Shaping a minibinder against an EF-hand domain protein

A protein surface that mixes oily side chains with charged ones sets a binder two tasks at once. It has to cover the nonpolar groups snugly enough to exclude water, while leaving nearby charges either solvated or paired. The helical site considered here, on EF-hand calcium-binding domain-containing protein 11-like from placental mammals, poses this problem to a three-helix minibinder. Every complex described is a model, and every binding outcome is predicted from such models rather than measured.

Target sequence: MFFSQAGARPRMWEASPSEHKKWVEVFKACDEENKGCLSRENFKVAVVMLFGYKPSKIEADAVMSSVDPNTSGILLKEFLDIVRKKKEAQLYRNEIRHIFTAFDRHYRGYLTLEDFKKAFKQVAPKLSERIILEVFRCVN

Starting binder: PSELEEVFEEAKRVAARIAEAFGIDDSEQRRRIEDFYQRARNEFSEEEKRDVIEALRIVIRAEEFALEELQ

A model of the two together, with the target as the first chain:
Amino acid sequence: MFFSQAGARPRMWEASPSEHKKWVEVFKACDEENKGCLSRENFKVAVVMLFGYKPSKIEADAVMSSVDPNTSGILLKEFLDIVRKKKEAQLYRNEIRHIFTAFDRHYRGYLTLEDFKKAFKQVAPKLSERIILEVFRCVN
Amino acid sequence: PSELEEVFEEAKRVAARIAEAFGIDDSEQRRRIEDFYQRARNEFSEEEKRDVIEALRIVIRAEEFALEELQ
Repeated sequence: MFFSQAGARPRMWEASPSEHKKWVEVFKACDEENKGCLSRENFKVAVVMLFGYKPSKIEADAVMSSVDPNTSGILLKEFLDIVRKKKEAQLYRNEIRHIFTAFDRHYRGYLTLEDFKKAFKQVAPKLSERIILEVFRCVN
Repeated sequence: PSELEEVFEEAKRVAARIAEAFGIDDSEQRRRIEDFYQRARNEFSEEEKRDVIEALRIVIRAEEFALEELQ
């Protein structure tokens, strides 16, 4: 994330207790030998279970190089941190995509004021309609 | 420079990058952005100026995301 706001720090998204419990359960399910850690292959299965895609070799290698080599695998605390960061990035991209539905239509020539207002109601609901109209006129 | 001026200058820079990526002229859009800046600076309350800054940062992030998707 490369933007800044005056006088504010970005807040980190936090998992709900039920989401956290699910992540722990997935770790335990993928820890086939009950070793307290995940192998590279165990981790790939966990990512499929939580995110629905299979990590690339490059992604898996990066994860394995990021953890303590003395443990022979990914510990629970490391796994939870990895999952939190991935989920945080996913939610950010989804939020941005809601904003960009209007901009994708803009570059195709289909942007309407109502689409623009709807996007801002989702992302910044406290902004006044007057300001939204002014920005719409500025960006088309 | 003020935070207001800074965000409007950034909006112009990102708009220019978008125009280049799509091969379009951005002179009219730059003019609209500058006109909006002058109106905001001269006519808006401090609360409205903060709202403009927030809204433009969202737009800038949206445009930067679009540029990233083109790459």

Substitutions are always in the binder. It has 71 residues, so higher numbers belong to the target, and the few low-numbered target residues are identified as such. Each candidate is built on the best design so far and compared with it.

The first candidate is F36L/E48D/D51E. Initially, F36 lies against the target's E134, V135 and C138, E48 forms a salt bridge with R130, and D51 touches L127 and I131. Predicted affinity rises, and all three substitutions carry forward. L36 still meets E134 and C138, while D48 keeps the salt bridge and adds I131. E51 gains hydrogen bonds to S128, including its backbone. Glutamate's extra carbon plausibly supplies the reach, though its contribution cannot be separated from the others.

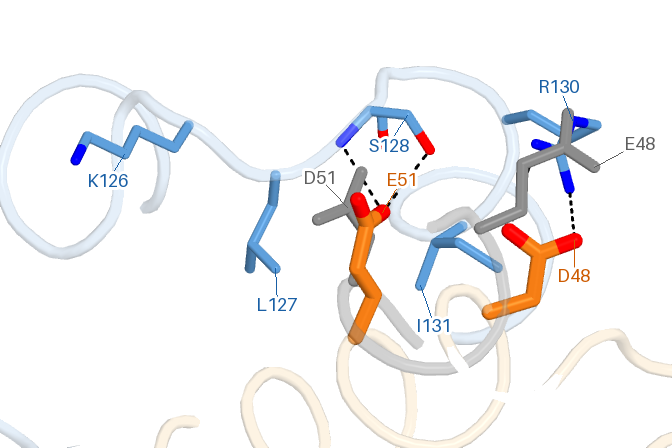
D51E and E48D beside target L127, S128, R130 and I131, with old side chains gray, new ones orange and target residues blue. The close-ups each come from a single predicted structure, whose polar contacts are dashed; a bond that most other predictions lack is treated as absent in the text.

Next comes R32K/A62L/E68R. R32 hydrogen-bonds to the backbone of R137 and N140, A62 rests on F100, and E68 grazes R93. The calculation disfavors this set. The binder shifts, K32 keeps the bond to N140 but not R137, L62 meets I99 and F103, and R68 has no lasting partner. Lysine may be less able than arginine to span separate backbone groups.

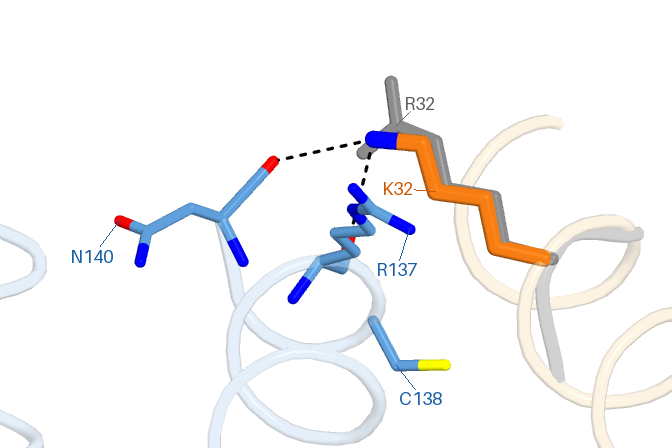
R32K near target R137, C138 and N140, with the old binder laid onto the new pose.

L36W/R39H/I58R changes the leucine beside E134 and C138, the arginine paired with E134, and the isoleucine against F120 and V123. Computed binding goes down sharply, and the model cannot place the binder reliably. Likely costs include giving up a salt bridge and pushing a charge into a nonpolar patch.

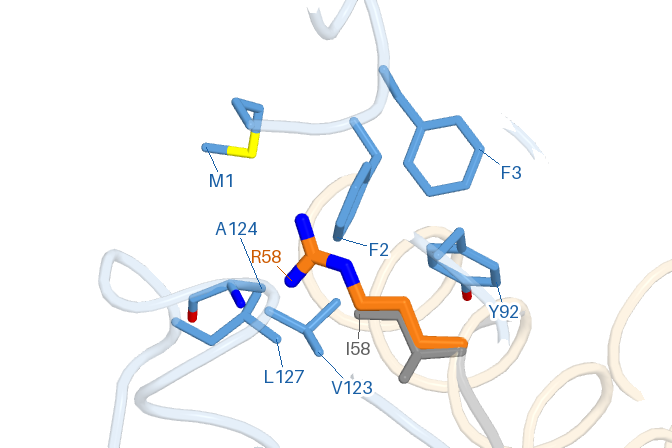
I58R overlaid on the earlier pose, near target Y92, V123, A124 and L127.

In F22L/L36F/E51V, position 36 regains its original ring, while the other substitutions replace F22, which touches Y107, and E51, the partner of S128. This candidate is predicted to bind far worse, with no dependable arrangement of the complex. Valine's side chain cannot hydrogen-bond to S128, which may be part of the reason.

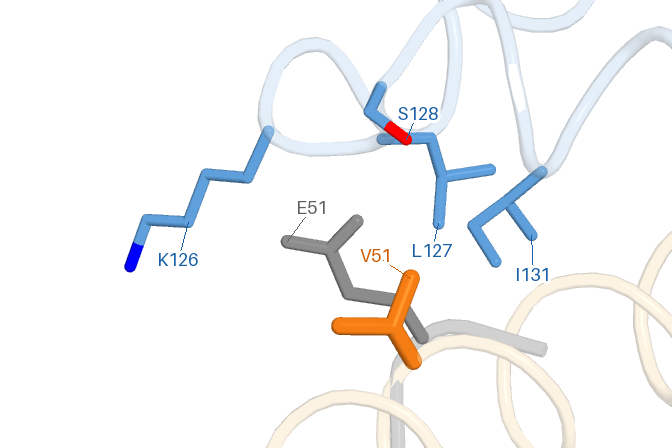
E51V with target K126, L127, S128 and I131.

F22Q/E51V/V52S revisits the Y107 and S128 contacts and also alters V52, which sits against I131. Predicted affinity falls steeply, and the binder's placement is uncertain. Serine would offer I131 less nonpolar surface, possibly compounding the loss of glutamate.

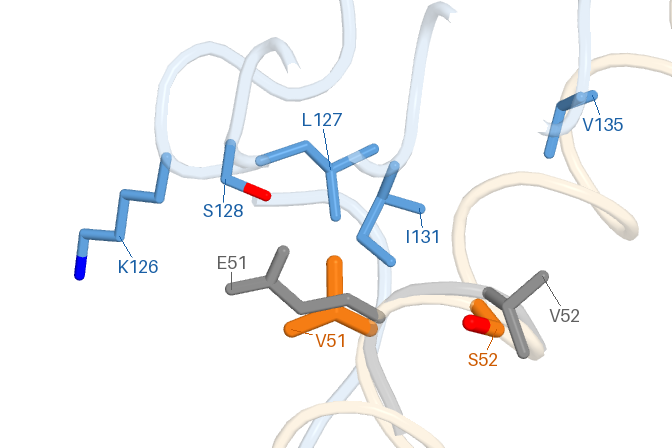
E51V and V52S on the earlier pose, beside target S128, I131 and V135.

F22I/R39L/E51V/V52F changes those same positions along with R39, the salt-bridge partner of E134. It is strongly disfavored by the calculation and yields no trustworthy contacts. E51V is common to these three setbacks, but so is the removal of F22, so neither can take the blame alone.

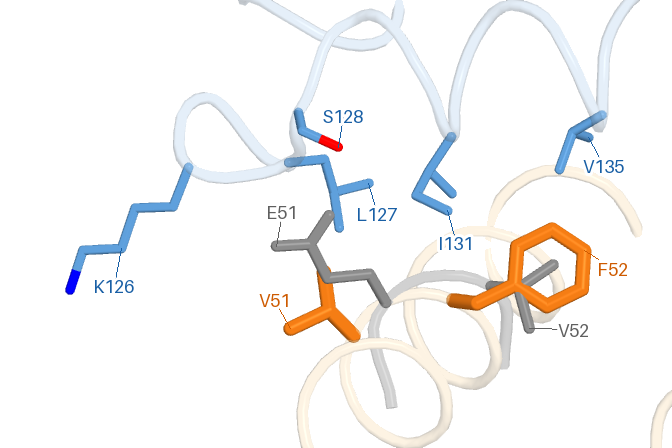
E51V and V52F on the earlier pose, near target L127, S128, I131 and V135.

I18P/L56Q/F65H/A66P replaces I18 and A66, both against Y107, together with L56 on V135 and F65 on R97. Computed binding drops a long way, leaving the docking unresolved. Proline lacks the backbone hydrogen that helices use for bonding, so placing it in the first and third helices may damage the fold itself.

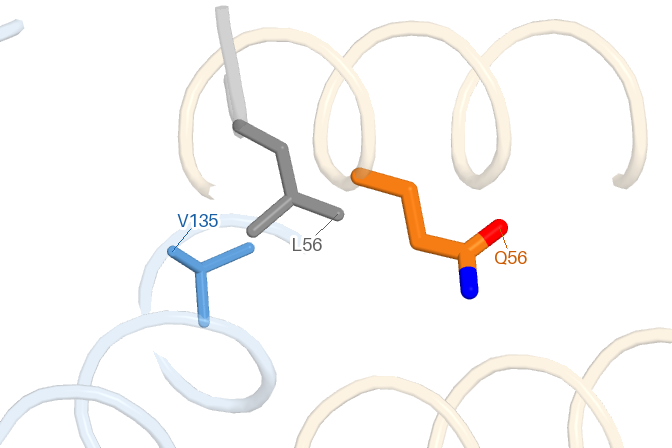
L56Q overlaid on the earlier pose beside target V135.

With E51R/R61K/F65Y, the charge facing S128 is reversed, and milder changes reach the residues touching Y92 and R97. The result is predicted to bind much worse, and no convincing complex emerges. Arginine's side chain donates hydrogen bonds where glutamate's accepts them, a plausible mismatch at S128.

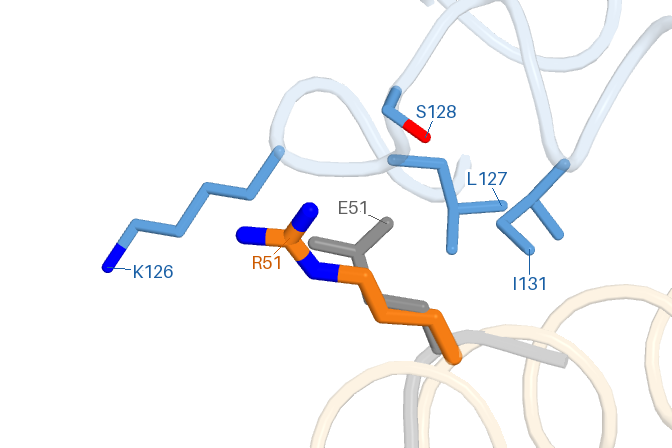
E51R alongside target K126, L127, S128 and I131.

R32I/A62L/A66S exchanges the arginine that holds the backbone of R137 and N140, plus the alanines against F100 and Y107. The calculation disfavors it heavily and gives no reliable orientation. Isoleucine cannot reproduce arginine's hydrogen bonds, although A62L, seen in an earlier setback, is also a suspect.

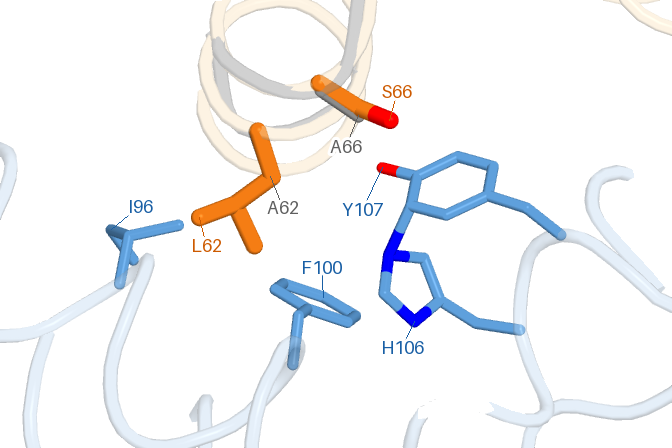
A62L and A66S on the earlier pose, near target I96, F100, H106 and Y107.

E54W/R61A/A62Y works along the third helix, where E54 touches the target's F3 and L127, R61 leans on Y92, and A62 meets F100. Computed binding goes up, making this the best design so far. W54 contacts the target's F2, Q5 and L127, while A61 only brushes R93. Y62 reaches F100, D104 and G109, hydrogen-bonding to D104, and the binder's E64 gains a salt bridge with R93. The aromatic rings probably help by covering more of the target.

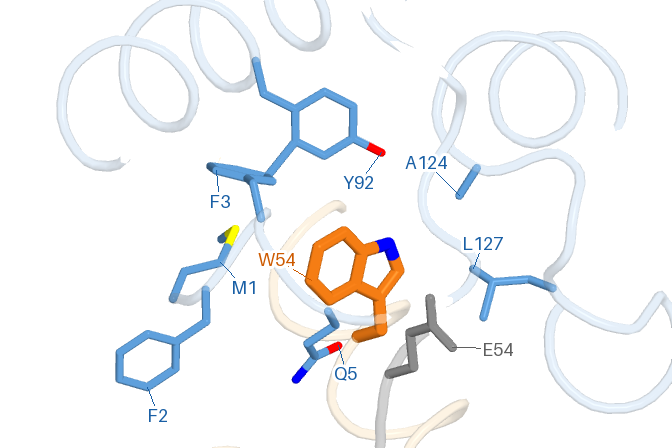
E54W among target F2, F3, Q5, A124 and L127.

V59Y/F65G/A66Q follows. V59 sits among F116, F120 and V139, F65 lies along R93 and R97, and A66 touches Y107. The combination is favored by the calculation and is kept. Y59 contacts only V139, G65 hardly reaches the target, and Q66 meets R97. Elsewhere, A61 now touches Y92, and E64 and E68 lie against R93, while several other contacts disappear. The helix may sit more comfortably, but the contacts do not clearly explain the gain.

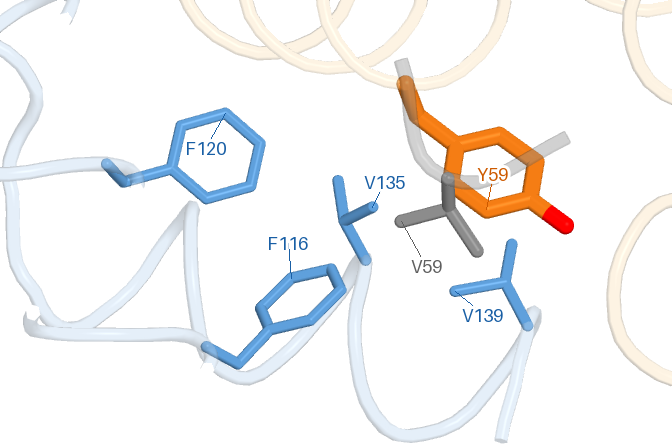
V59Y with target F116, F120, V135 and V139.

In V52I/I58F/Y62F, the outgoing residues are V52 on I131, I58 among F100, F120 and V123, and Y62, now against R97 and F100. Predicted affinity falls markedly, with no well-defined binding geometry. Larger side chains at 52 and 58 may crowd the interface. Tyrosine's hydroxyl could matter too, but its bond to D104 is already absent before this change.

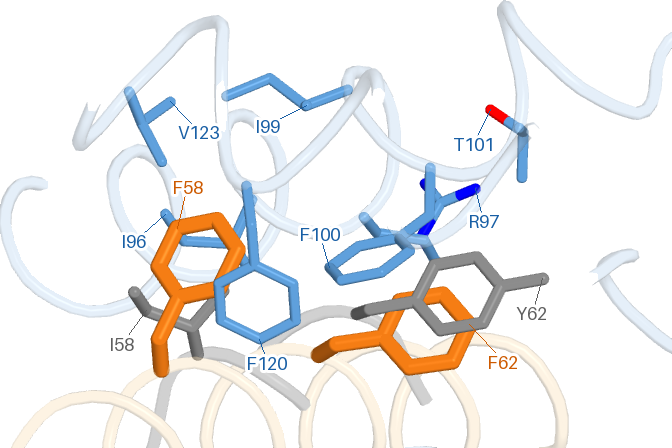
I58F and Y62F near target R97, F100, F120 and V123.

R32P/F44H/D48F/E69D involves R32, bonded to the N140 backbone, and F44, a loop residue skimming I131 and E134. It also replaces the acids paired with R130 and R97. This candidate is predicted to bind far worse, and its position on the target is unclear. A proline in the second helix and the removal of R130's partner are both plausible causes.

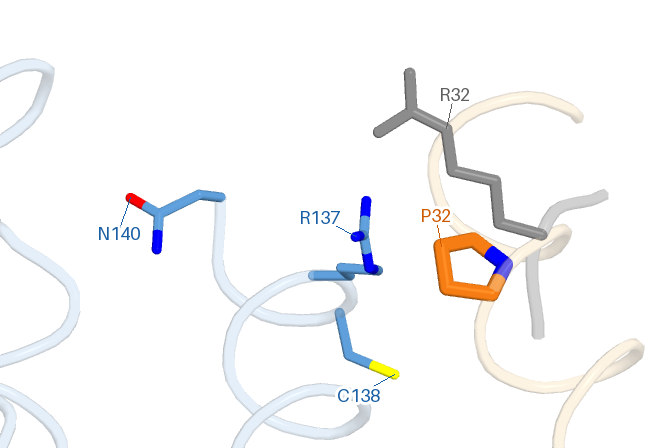
R32P beside target R137, C138 and N140.

F44H/L56I/Y62N combines the same loop substitution with changes to L56, against V135, and Y62, against R97 and F100. Computed binding goes down greatly as the binder moves. H44 now meets E88 and hydrogen-bonds to Y92, I56 touches I96, and N62 has no stable contact. The salt bridge from R39 to E134 is lost. Removing the ring at 62 may help loosen the earlier arrangement.

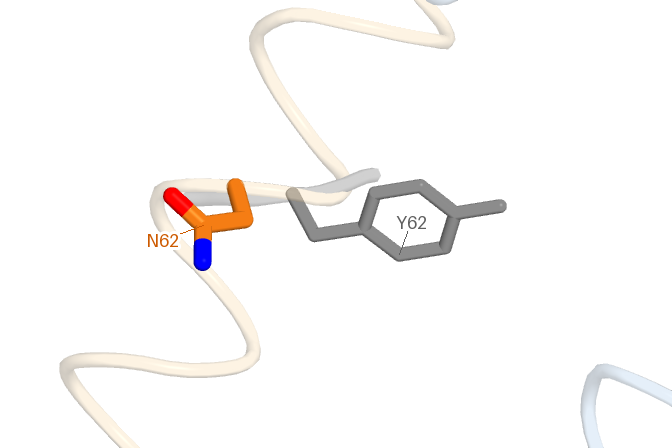
Y62N, with the old binder laid onto the new pose.

A19S/E28K/Q29R/E69A alters two residues with no consistent target contact, A19 and E28, as well as Q29, which grazes C138 and V139, and E69, salt-bridged to R97. Predicted affinity rises, and this becomes the best design so far. R29 lies against V139 and hydrogen-bonds to its backbone, and the binder's I33 regains contact with C138. S19 and K28 stay off the interface, while A69 touches R97 without a charge pair. Arginine's reach is an appealing explanation, though it is never tested alone.

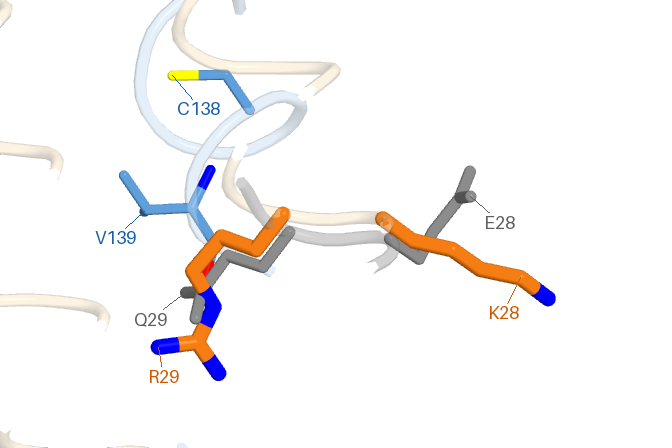
Q29R and E28K with target C138 and V139.

L36I/E51S/Q66E/E68H spans the interface: L36 touches E134 and C138, E51 bonds to S128, Q66 meets R97, and E68 pairs with R93. The calculation strongly disfavors it. I36 contacts R137 and C138, S51 retains only I131, and H68 loses its partner. The binder's R39 also comes close to the like-charged R137. E66 does gain a salt bridge with R97, apparently too little to offset the rest.

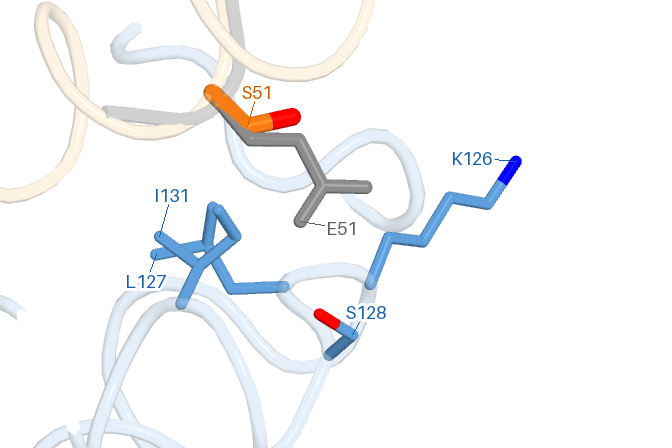
E51S near target K126, L127, S128 and I131.

R32L/E51K/I58W replaces the hydrogen-bond partners of R137, N140 and S128, and the isoleucine among F100, F120 and V123. Predicted affinity falls a great deal, and the model settles on no credible complex. Lost hydrogen bonds and an oversized ring could each contribute.

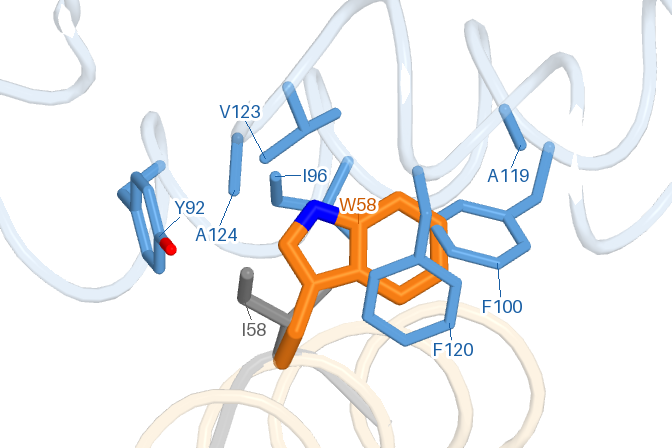
I58W on the earlier pose, among target I96, F100, F120 and V123.

W54E/A61L/Y62A restores two starting residues and enlarges A61, which touches Y92 and I96. At this stage W54 covers the target's G7, A124, K126 and L127, and Y62 meets R97, F100 and L111. The candidate is predicted to bind worse and is set aside. E54 keeps only L127 and A62 only F100, while L61 adds R93. This supports the idea that the rings provide useful coverage, without showing which matters more.

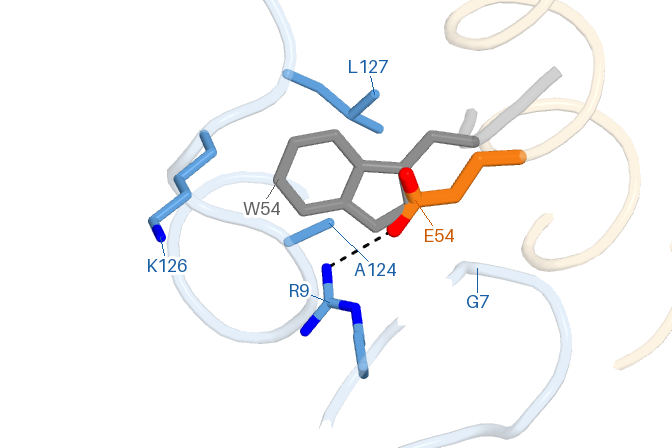
W54E beside target G7, A124, K126 and L127.

The best design overall is therefore the one completed by A19S/E28K/Q29R/E69A, which also carries F36L/E48D/D51E, E54W/R61A/A62Y and V59Y/F65G/A66Q. It is predicted to bind far better than the starting binder, and its interface is modelled with confidence.

Final binder: PSELEEVFEEAKRVAARISEAFGIDDSKRRRRIEDLYQRARNEFSEEDKREVIWALRIYIAYEEGQLEALQ

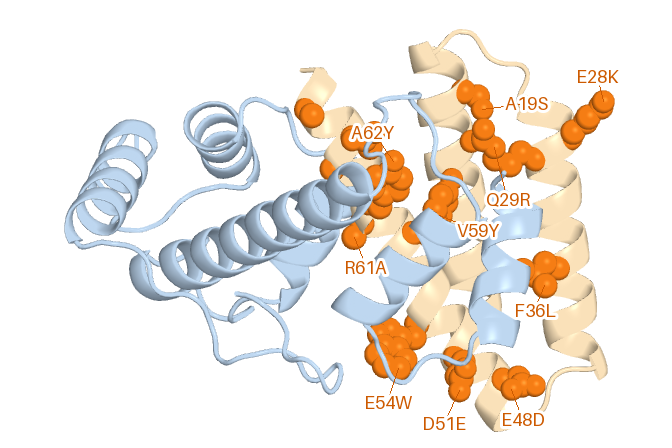
The final complex, with the target pale blue, the binder pale orange and side chains that differ from the start as orange spheres.

For this target, the predictions favor a nonpolar face on the binder's third helix: V52 on I131, A55 on F120 and L127, L56 on V135, and I58 among F100, F120 and V123. Beside these modest side chains, they favor broad aromatic rings at 54 and 62. Around that center they favor well-matched polar groups, namely glutamate at 51 for S128, acids at 48 and 68 for R130 and R93, and arginine at 39 for E134. Arginines at 29 and 32 hold the backbone at the target's C-terminal end.

The predictions disfavor candidates that put bulk or charge at 58, remove the acid at 51, replace the arginine at 32 or 39 or the tyrosine at 62, or bring proline into a helix. Because the substitutions always come in groups, these preferences are inferences, best supported where different replacements at one position point the same way.